# Minibinder variants against N-acetylmuramoyl-L-alanine amidase

A tryptophan, followed along its strand by two phenylalanines, marks this site on N-acetylmuramoyl-L-alanine amidase. Around these aromatic residues lie proline-rich loops and helical segments, with a few charged side chains among them.

Target sequence: MGRRIKHTSRDVEELSRLMLAEATGEGVQGMNMVGTVVSNRVEADCAPDFKGLRNIRHAIYQTIPGTGIPHFEPVLNGTLYTQRPKEADLQRARRLLNGHREPRSRMSLWFFNPSPGKRFRAPCTQTMPRSPMTTFDFAHKNHCFYVAVPGYCPEFYR

Starting binder sequence: SRFFFFLAFFASMAENAKSEEELRRIFERTKREIREVGDSEEELRLALRLLRRVFDYYMRKLRR

Predicted starting complex, target first:
Amino acid sequence: MGRRIKHTSRDVEELSRLMLAEATGEGVQGMNMVGTVVSNRVEADCAPDFKGLRNIRHAIYQTIPGTGIPHFEPVLNGTLYTQRPKEADLQRARRLLNGHREPRSRMSLWFFNPSPGKRFRAPCTQTMPRSPMTTFDFAHKNHCFYVAVPGYCPEFYR
Amino acid sequence: SRFFFFLAFFASMAENAKSEEELRRIFERTKREIREVGDSEEELRLALRLLRRVFDYYMRKLRR
């Protein structure tokens, strides 16, 4: 269980849209893993990457400082707004905001799909940008999940 | 998708860069990684354009 995130029905809808846009092809568990990462960022509140994210919309719409470039591609290219969540999608997002977390991604702060919509899938470790702040943790279908290295976000990883 | 996470990782590394030389090294490495993973000319052009914007921001911040 994670920390409950105070939310509105709009927050539930917007999180469900991000889960669909990022992970619809990864099954229910994959969508939950992705939604868990977004929820973990709010809970982590760790500098510099995720400090001051007070609600789920802050995490969903977070931009790289001074640039306006969002952290999530569906925000930039508009696919976030074309999703049509069904009641089940809303319920999955609502459970995450109420403190449920997908156990496998409970500690994950990053995810990415190295081969989105492509026939070939590169291994997570071959296509991951080299970052001194992150460590590959696991893969689920087409998505790679990452945790922070020791010392980078210590309050979240206690 | 895949290029987008390279931008976020670059920004995280750039935030911690101590010099223009370090920032340029990270920028050139990230460009190479994006080119190695890219399989669409359009996606590659977009990724490199956005990476340049992030790089320019952090370079100005360092020069401040």
């Amino acid at each position: 269980m994670g920390r409950r995130i105070k939310h509105t029905s709009r927050d539930v809808e917007e999180l469900s849209r991000l889960m669909l846009a990022e992970a619809t092809g990864e099954g229910v568990q994959g969508m939950n893993m992705v939604g868990t990462v977004v929820s973990n960022r709010v809970e982590a509140d760790c500098a510099p990457d995720f400090k001051g994210l007070r609600n789920i919309r802050h995490a969903i719409y977070q931009t790289i400082p001074g640039t306006g470039i969002p952290h999530f591609e569906p925000v930039l290219n508009g696919t976030l707004y074309t999703q049509r969540p069904k009641e089940a999608d809303l319920q999955r997002a609502r459970r995450l905001l109420n403190g449920h977390r997908e156990p496998r991604s409970r500690m994950s702060l990053w995810f990415f799909n190295p081969s989105p919509g492509k026939r070939f899938r590169a291994p997570c470790t071959q296509t991951m940008p080299r970052s001194p702040m992150t460590t590959f943790d696991f893969a689920h279908k087409n998505h790679c999940f990452y945790v922070a290295v020791p010392g980078y976000c210590p309050e979240f990883y206690r | 998708s895949r290029f987008f996470f390279f931008l976020a990782f670059f920004a995280s590394m750039a935030e911690n860069a101590k010099s223009e030389e370090e920032l340029r090294r990270i920028f050139e490495r990230t460009k190479r990684e994006i080119r190695e993973v890219g399989d669409s000319e359009e996606e590659l052009r977009l990724a490199l354009r956005l990476l340049r914007r992030v790089f320019d921001y952090y370079m100005r911040k360092l020069r401040r």

The binder has 64 residues and three helices. At the start, helix 1 lies across target residues including H71, W110, F112 and P129. Helix 2 meets the target loop from T127 to R130, and helix 3 meets the loop from I64 to I69. All structures and binding outcomes here come from prediction, and none has been measured. Each trial is compared with the parent sequence, meaning the best design up to that point.

Trial 1. The substitutions are F to L at position 5, E to M at position 15 and V to A at position 54. Predicted binding is reduced. In the parent sequence, binder F5 rests against target F111 and F112, E15 against target P48, and V54 against target I64. The variant cannot be placed reliably on the target. Smaller side chains at 5 and 54 may leave gaps, but the effects cannot be separated.

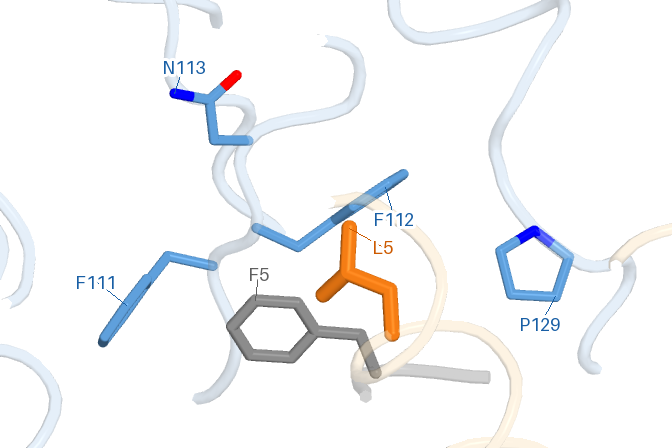
F to L at position 5, overlaid on the parent pose near target F111, F112 and P129, with the old side chain gray, the new one orange and target residues blue. Each close-up shows one of several predicted models, with close polar atoms joined by dashes; the text counts only contacts that most of the models share.

Trial 2. With R to L at position 29, in helix 2, predicted binding is reduced. Binder R29 only grazes target R130, and leucine removes a positive charge near another one. The variant has no dependable pose, and that slight contact does not explain the loss.

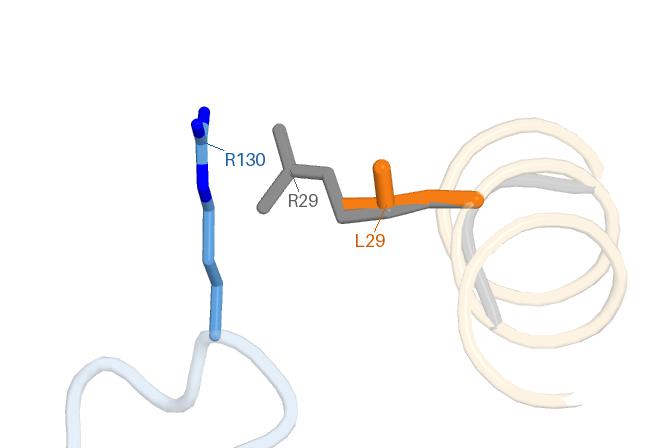
R to L at position 29, overlaid on the parent pose beside target R130.

Trial 3. E to Q at position 15, in helix 1, leaves predicted binding essentially unchanged. The glutamate lies against target P48, while the similarly sized but neutral glutamine just brushes it. Neither the charge nor this contact seems to matter much. The parent sequence keeps E15.

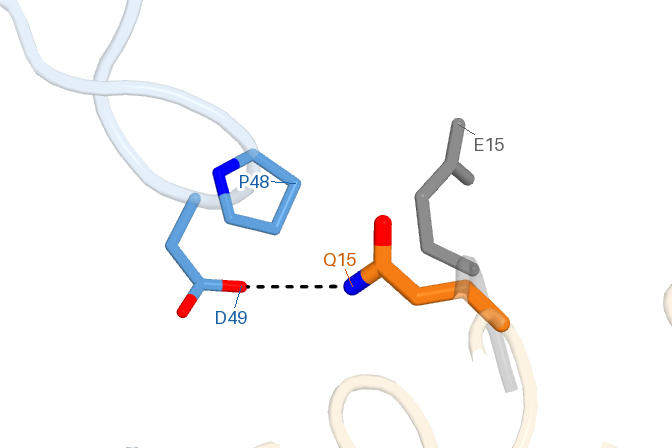
E to Q at position 15, with target P48 and D49.

Trial 4. After Y to N at position 57, in helix 3, predicted binding is about the same. The tyrosine covers target P65, G66 and T67, and the smaller asparagine still reaches the latter two. This loop apparently has little need of an aromatic partner. The substitution is not carried forward.

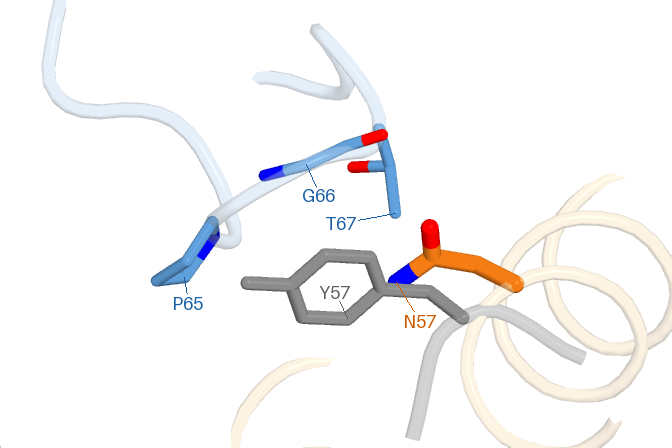
Y to N at position 57, with target P65, G66 and T67.

Trial 5. F to R at position 4, at the start of helix 1, reduces predicted binding. The phenylalanine nestles among target P70, H71, F72, E73 and L76, whereas the arginine variant finds no convincing placement. Although target E73 offers an opposite charge, a long cationic side chain probably fits poorly among the surrounding rings and nonpolar groups.

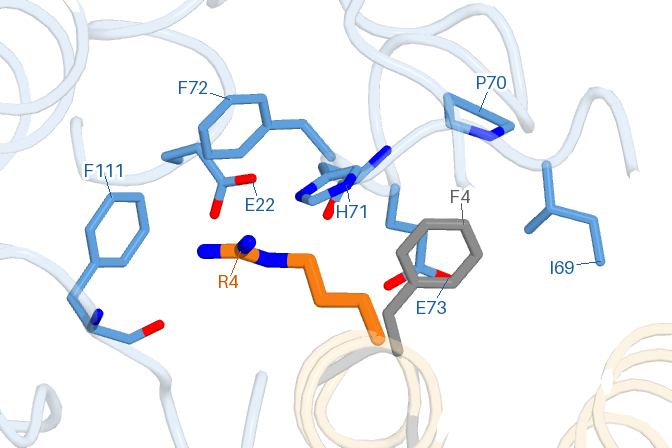
F to R at position 4, overlaid on the parent pose near target P70, H71, F72 and E73.

Trial 6. The substitution is S to R at position 12, in helix 1, and predicted binding is improved. Serine makes a hydrogen bond to target D49. Arginine forms a salt bridge with that aspartate, hydrogen-bonds to the backbone of target P48, and lies along P48 and M133. Its reach and complementary charge likely account for the gain. R12 enters the parent sequence.

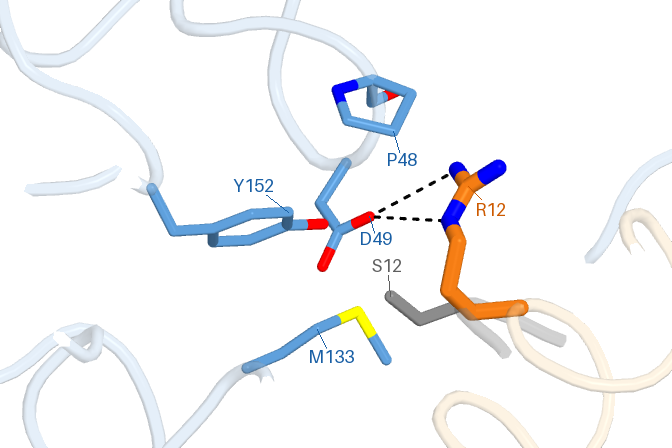
S to R at position 12, with target P48, D49, M133 and Y152.

Trial 7. V to S at position 54, in helix 3, leaves predicted binding roughly unchanged. Valine sits against target I64, while serine only skims target T67 and I69, and binder R53 loses its packing against I69. Giving up these nonpolar contacts costs little, which suggests that they are secondary. The parent sequence retains V54.

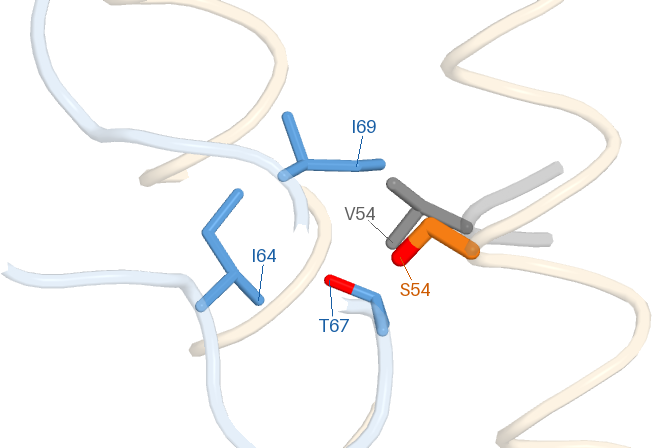
V to S at position 54, with target I64, T67 and I69.

Trial 8. With F to K at position 4, predicted binding is greatly reduced. The parent's ring contacts target I69 through E73 as well as L76, and the lysine variant cannot be positioned with confidence. Together with trial 5, this suggests that the pocket disfavors a long, positively charged side chain, perhaps because burying the charge strips it of water.

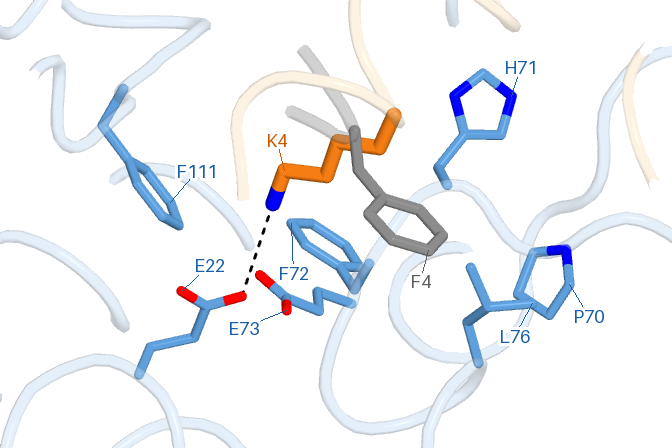
F to K at position 4, with target P70, H71, F72, E73 and L76.

Trial 9. F to L at position 9, in helix 1, greatly improves predicted binding. Phenylalanine touches target M128, P129, S131, M133 and T134, of which leucine keeps only P129 and S131. Elsewhere, binder F5 trades target M128 for P129, A11 gains target I64, and M13 gains target M133. A smaller hydrophobic residue may let the whole helix settle better, even though it touches less itself. L9 is carried forward.

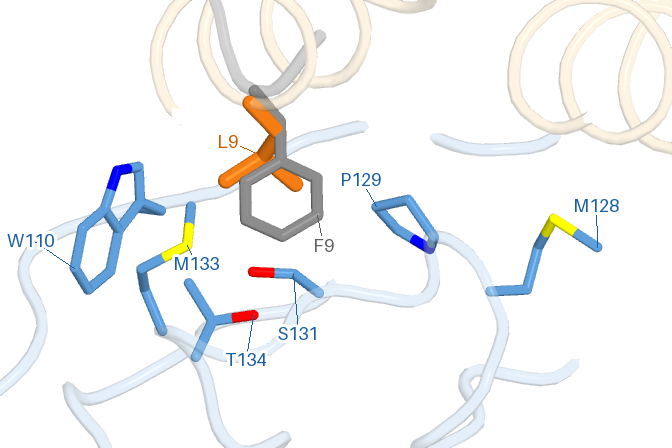
F to L at position 9, with target W110, M128, P129, S131, M133 and T134.

Trial 10. This trial combines A to I at position 11, E to K at position 33 and Y to F at position 58. Predicted binding is sharply reduced, and no reliable pose emerges. In the parent sequence, A11 meets target I64 and Y58 lightly touches target P65. Binder E33 rests on target M128 and P129 and hydrogen-bonds to the R130 backbone. Added bulk at 11 or a positive charge near target R130 could be responsible, but neither is isolated here.

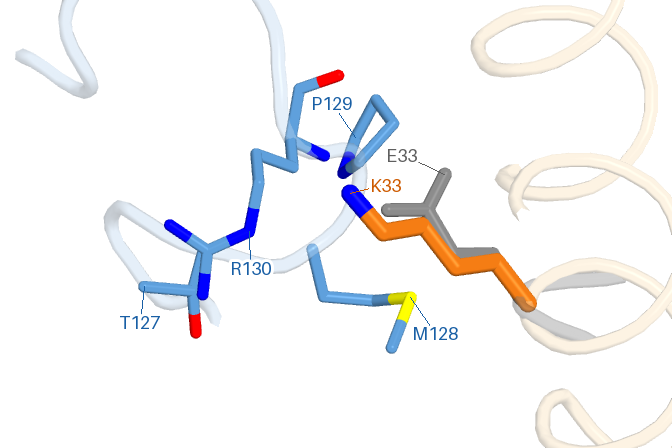
E to K at position 33, overlaid on the parent pose beside target T127, M128, P129 and R130.

Trial 11. After E to D at position 36, in helix 2, predicted binding is reduced. The glutamate lies against target M128, while the aspartate instead makes a backbone hydrogen bond to target R121. Binder R2 gains target F112, but R29 loses its packing with target R130, and E33 with target M128. The charge is the same, so the shorter side chain seems to loosen helix 2 from this loop.

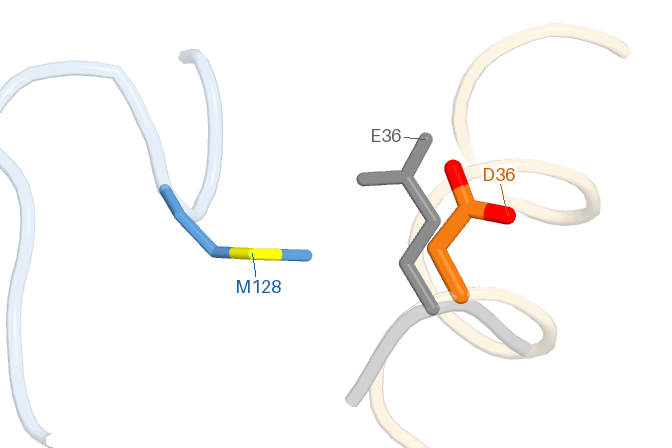
E to D at position 36, with target M128.

Trial 12. With A to I at position 8, in helix 1, predicted binding is improved. Alanine scarcely reaches target I64 and H71, whereas isoleucine sits firmly against H71. Binder S1 also gains a backbone-to-backbone hydrogen bond with target N113. The larger nonpolar side chain plausibly fills spare room, and I8 joins the parent sequence.

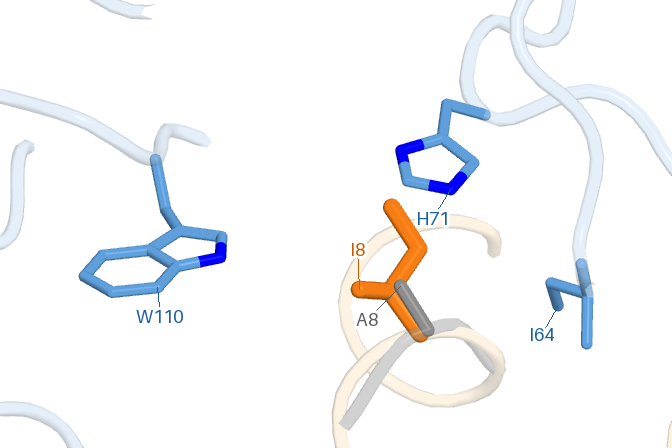
A to I at position 8, with target I64, H71 and W110.

Trial 13. A to V at position 11, in helix 1, greatly reduces predicted binding. Both residues contact target I64, but binder S1 loses its hydrogen bonds to target E22, E73 and N113. The branched side chain may shift the helix enough to unseat the N-terminus. That would also fit trial 10, which has isoleucine here.

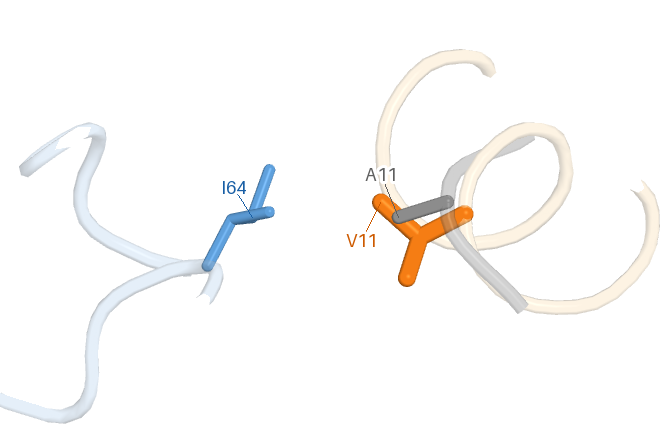
A to V at position 11, with target I64.

Trial 14. The substitutions are F to H at position 6, I to K at position 8 and G to S at position 38. Predicted binding is greatly reduced, with no trustworthy placement. In the parent sequence, F6 lies against target F112, M128 and P129, I8 meets target H71, and loop residue G38 has no consistent contact. Polar or charged groups on the hydrophobic face of helix 1 are a likely cause, though no single substitution can be blamed.

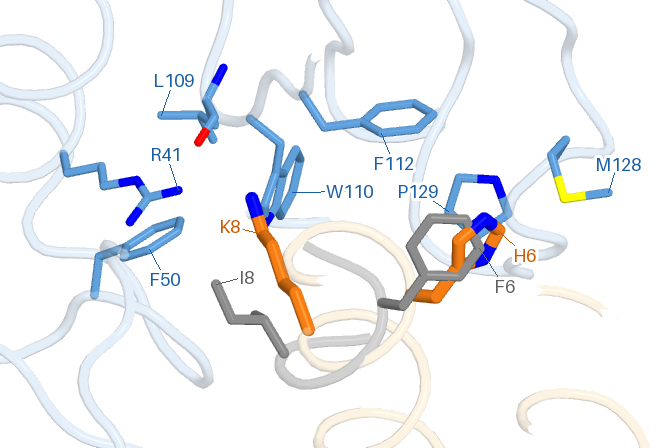
I to K at position 8 and F to H at position 6, overlaid on the parent pose near target R41, W110, F112, M128 and P129.

Trial 15. F to A at position 4, F to M at position 5 and G to I at position 38 together improve predicted binding. Binder A4 gives up the ring's broad contacts but touches target E73 and hydrogen-bonds to it through the backbone. Binder M5 keeps target W110, F112, P129 and Y146 and adds F111, while I38 grazes target S115 and K118. Binder S1 gains packing with target E73, and R2 shifts from target P116 to S115 and the N113 backbone. Binder L9 loses target S131, and A11 loses target I64. Less bulk may let the N-terminus seat more closely, but the credit cannot be divided. All three substitutions are carried forward.

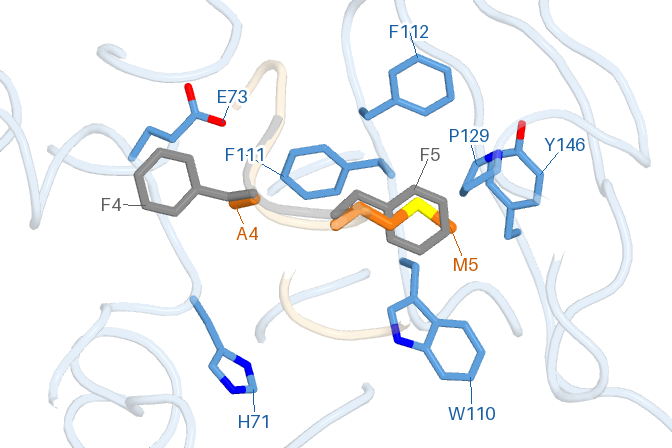
F to M at position 5 and F to A at position 4, with target H71, E73, W110, F111, F112 and Y146.

Trial 16. With R to G at position 12, predicted binding is reduced. Glycine loses the salt bridge to target D49 and the packing with P48, and hardly reaches M133. Binder R2 and L9 regain target P116 and S131, but R2 loses its bond to target N113, F6 loses target M128, and L9 loses target M133. As in trial 6, the arginine's contacts appear valuable, and glycine may also weaken the helix. R12 stays.

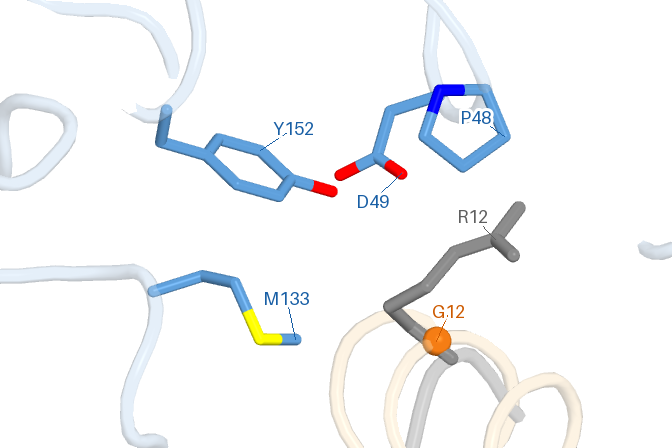
R to G at position 12, with target P48, D49, M133 and Y152.

The best design overall is the variant from trial 15, whose predicted binding is greatly improved over the start. It differs from the start by carrying A4, M5, I8, L9, R12 and I38, and its interface is modelled with confidence.

Final binder sequence: SRFAMFLILFARMAENAKSEEELRRIFERTKREIREVIDSEEELRLALRLLRRVFDYYMRKLRR

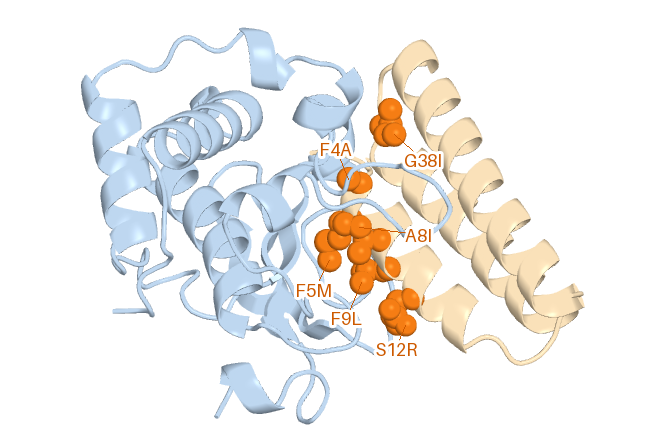
The final complex, with the target pale blue, the binder pale orange and the side chains that differ from the start as orange spheres.

The predictions favor an interface carried by helix 1, with hydrophobic side chains sized to their surroundings. Leucine is preferred to phenylalanine at 9, beside target P129, and isoleucine to alanine at 8, beside target H71. Position 11 does best as alanine. Binder M5 and F6 cover the target's aromatic strand, although neither is tested alone. Position 12 favors arginine, which is long enough to pair with target D49 while lying along P48 and M133.

Around this core, the models favor an N-terminus hydrogen-bonded to target E22, E73 and N113, and a helix 2 that keeps R29, E36 and perhaps E33 against the target loop from M128 to R130. Positions 15, 54 and 57 tolerate the neutral polar residues tried. The predictions argue against a positive charge at 4, branched bulk at 11, a very short side chain at 12, aspartate at 36 and, less certainly, polar or charged residues at 6 and 8.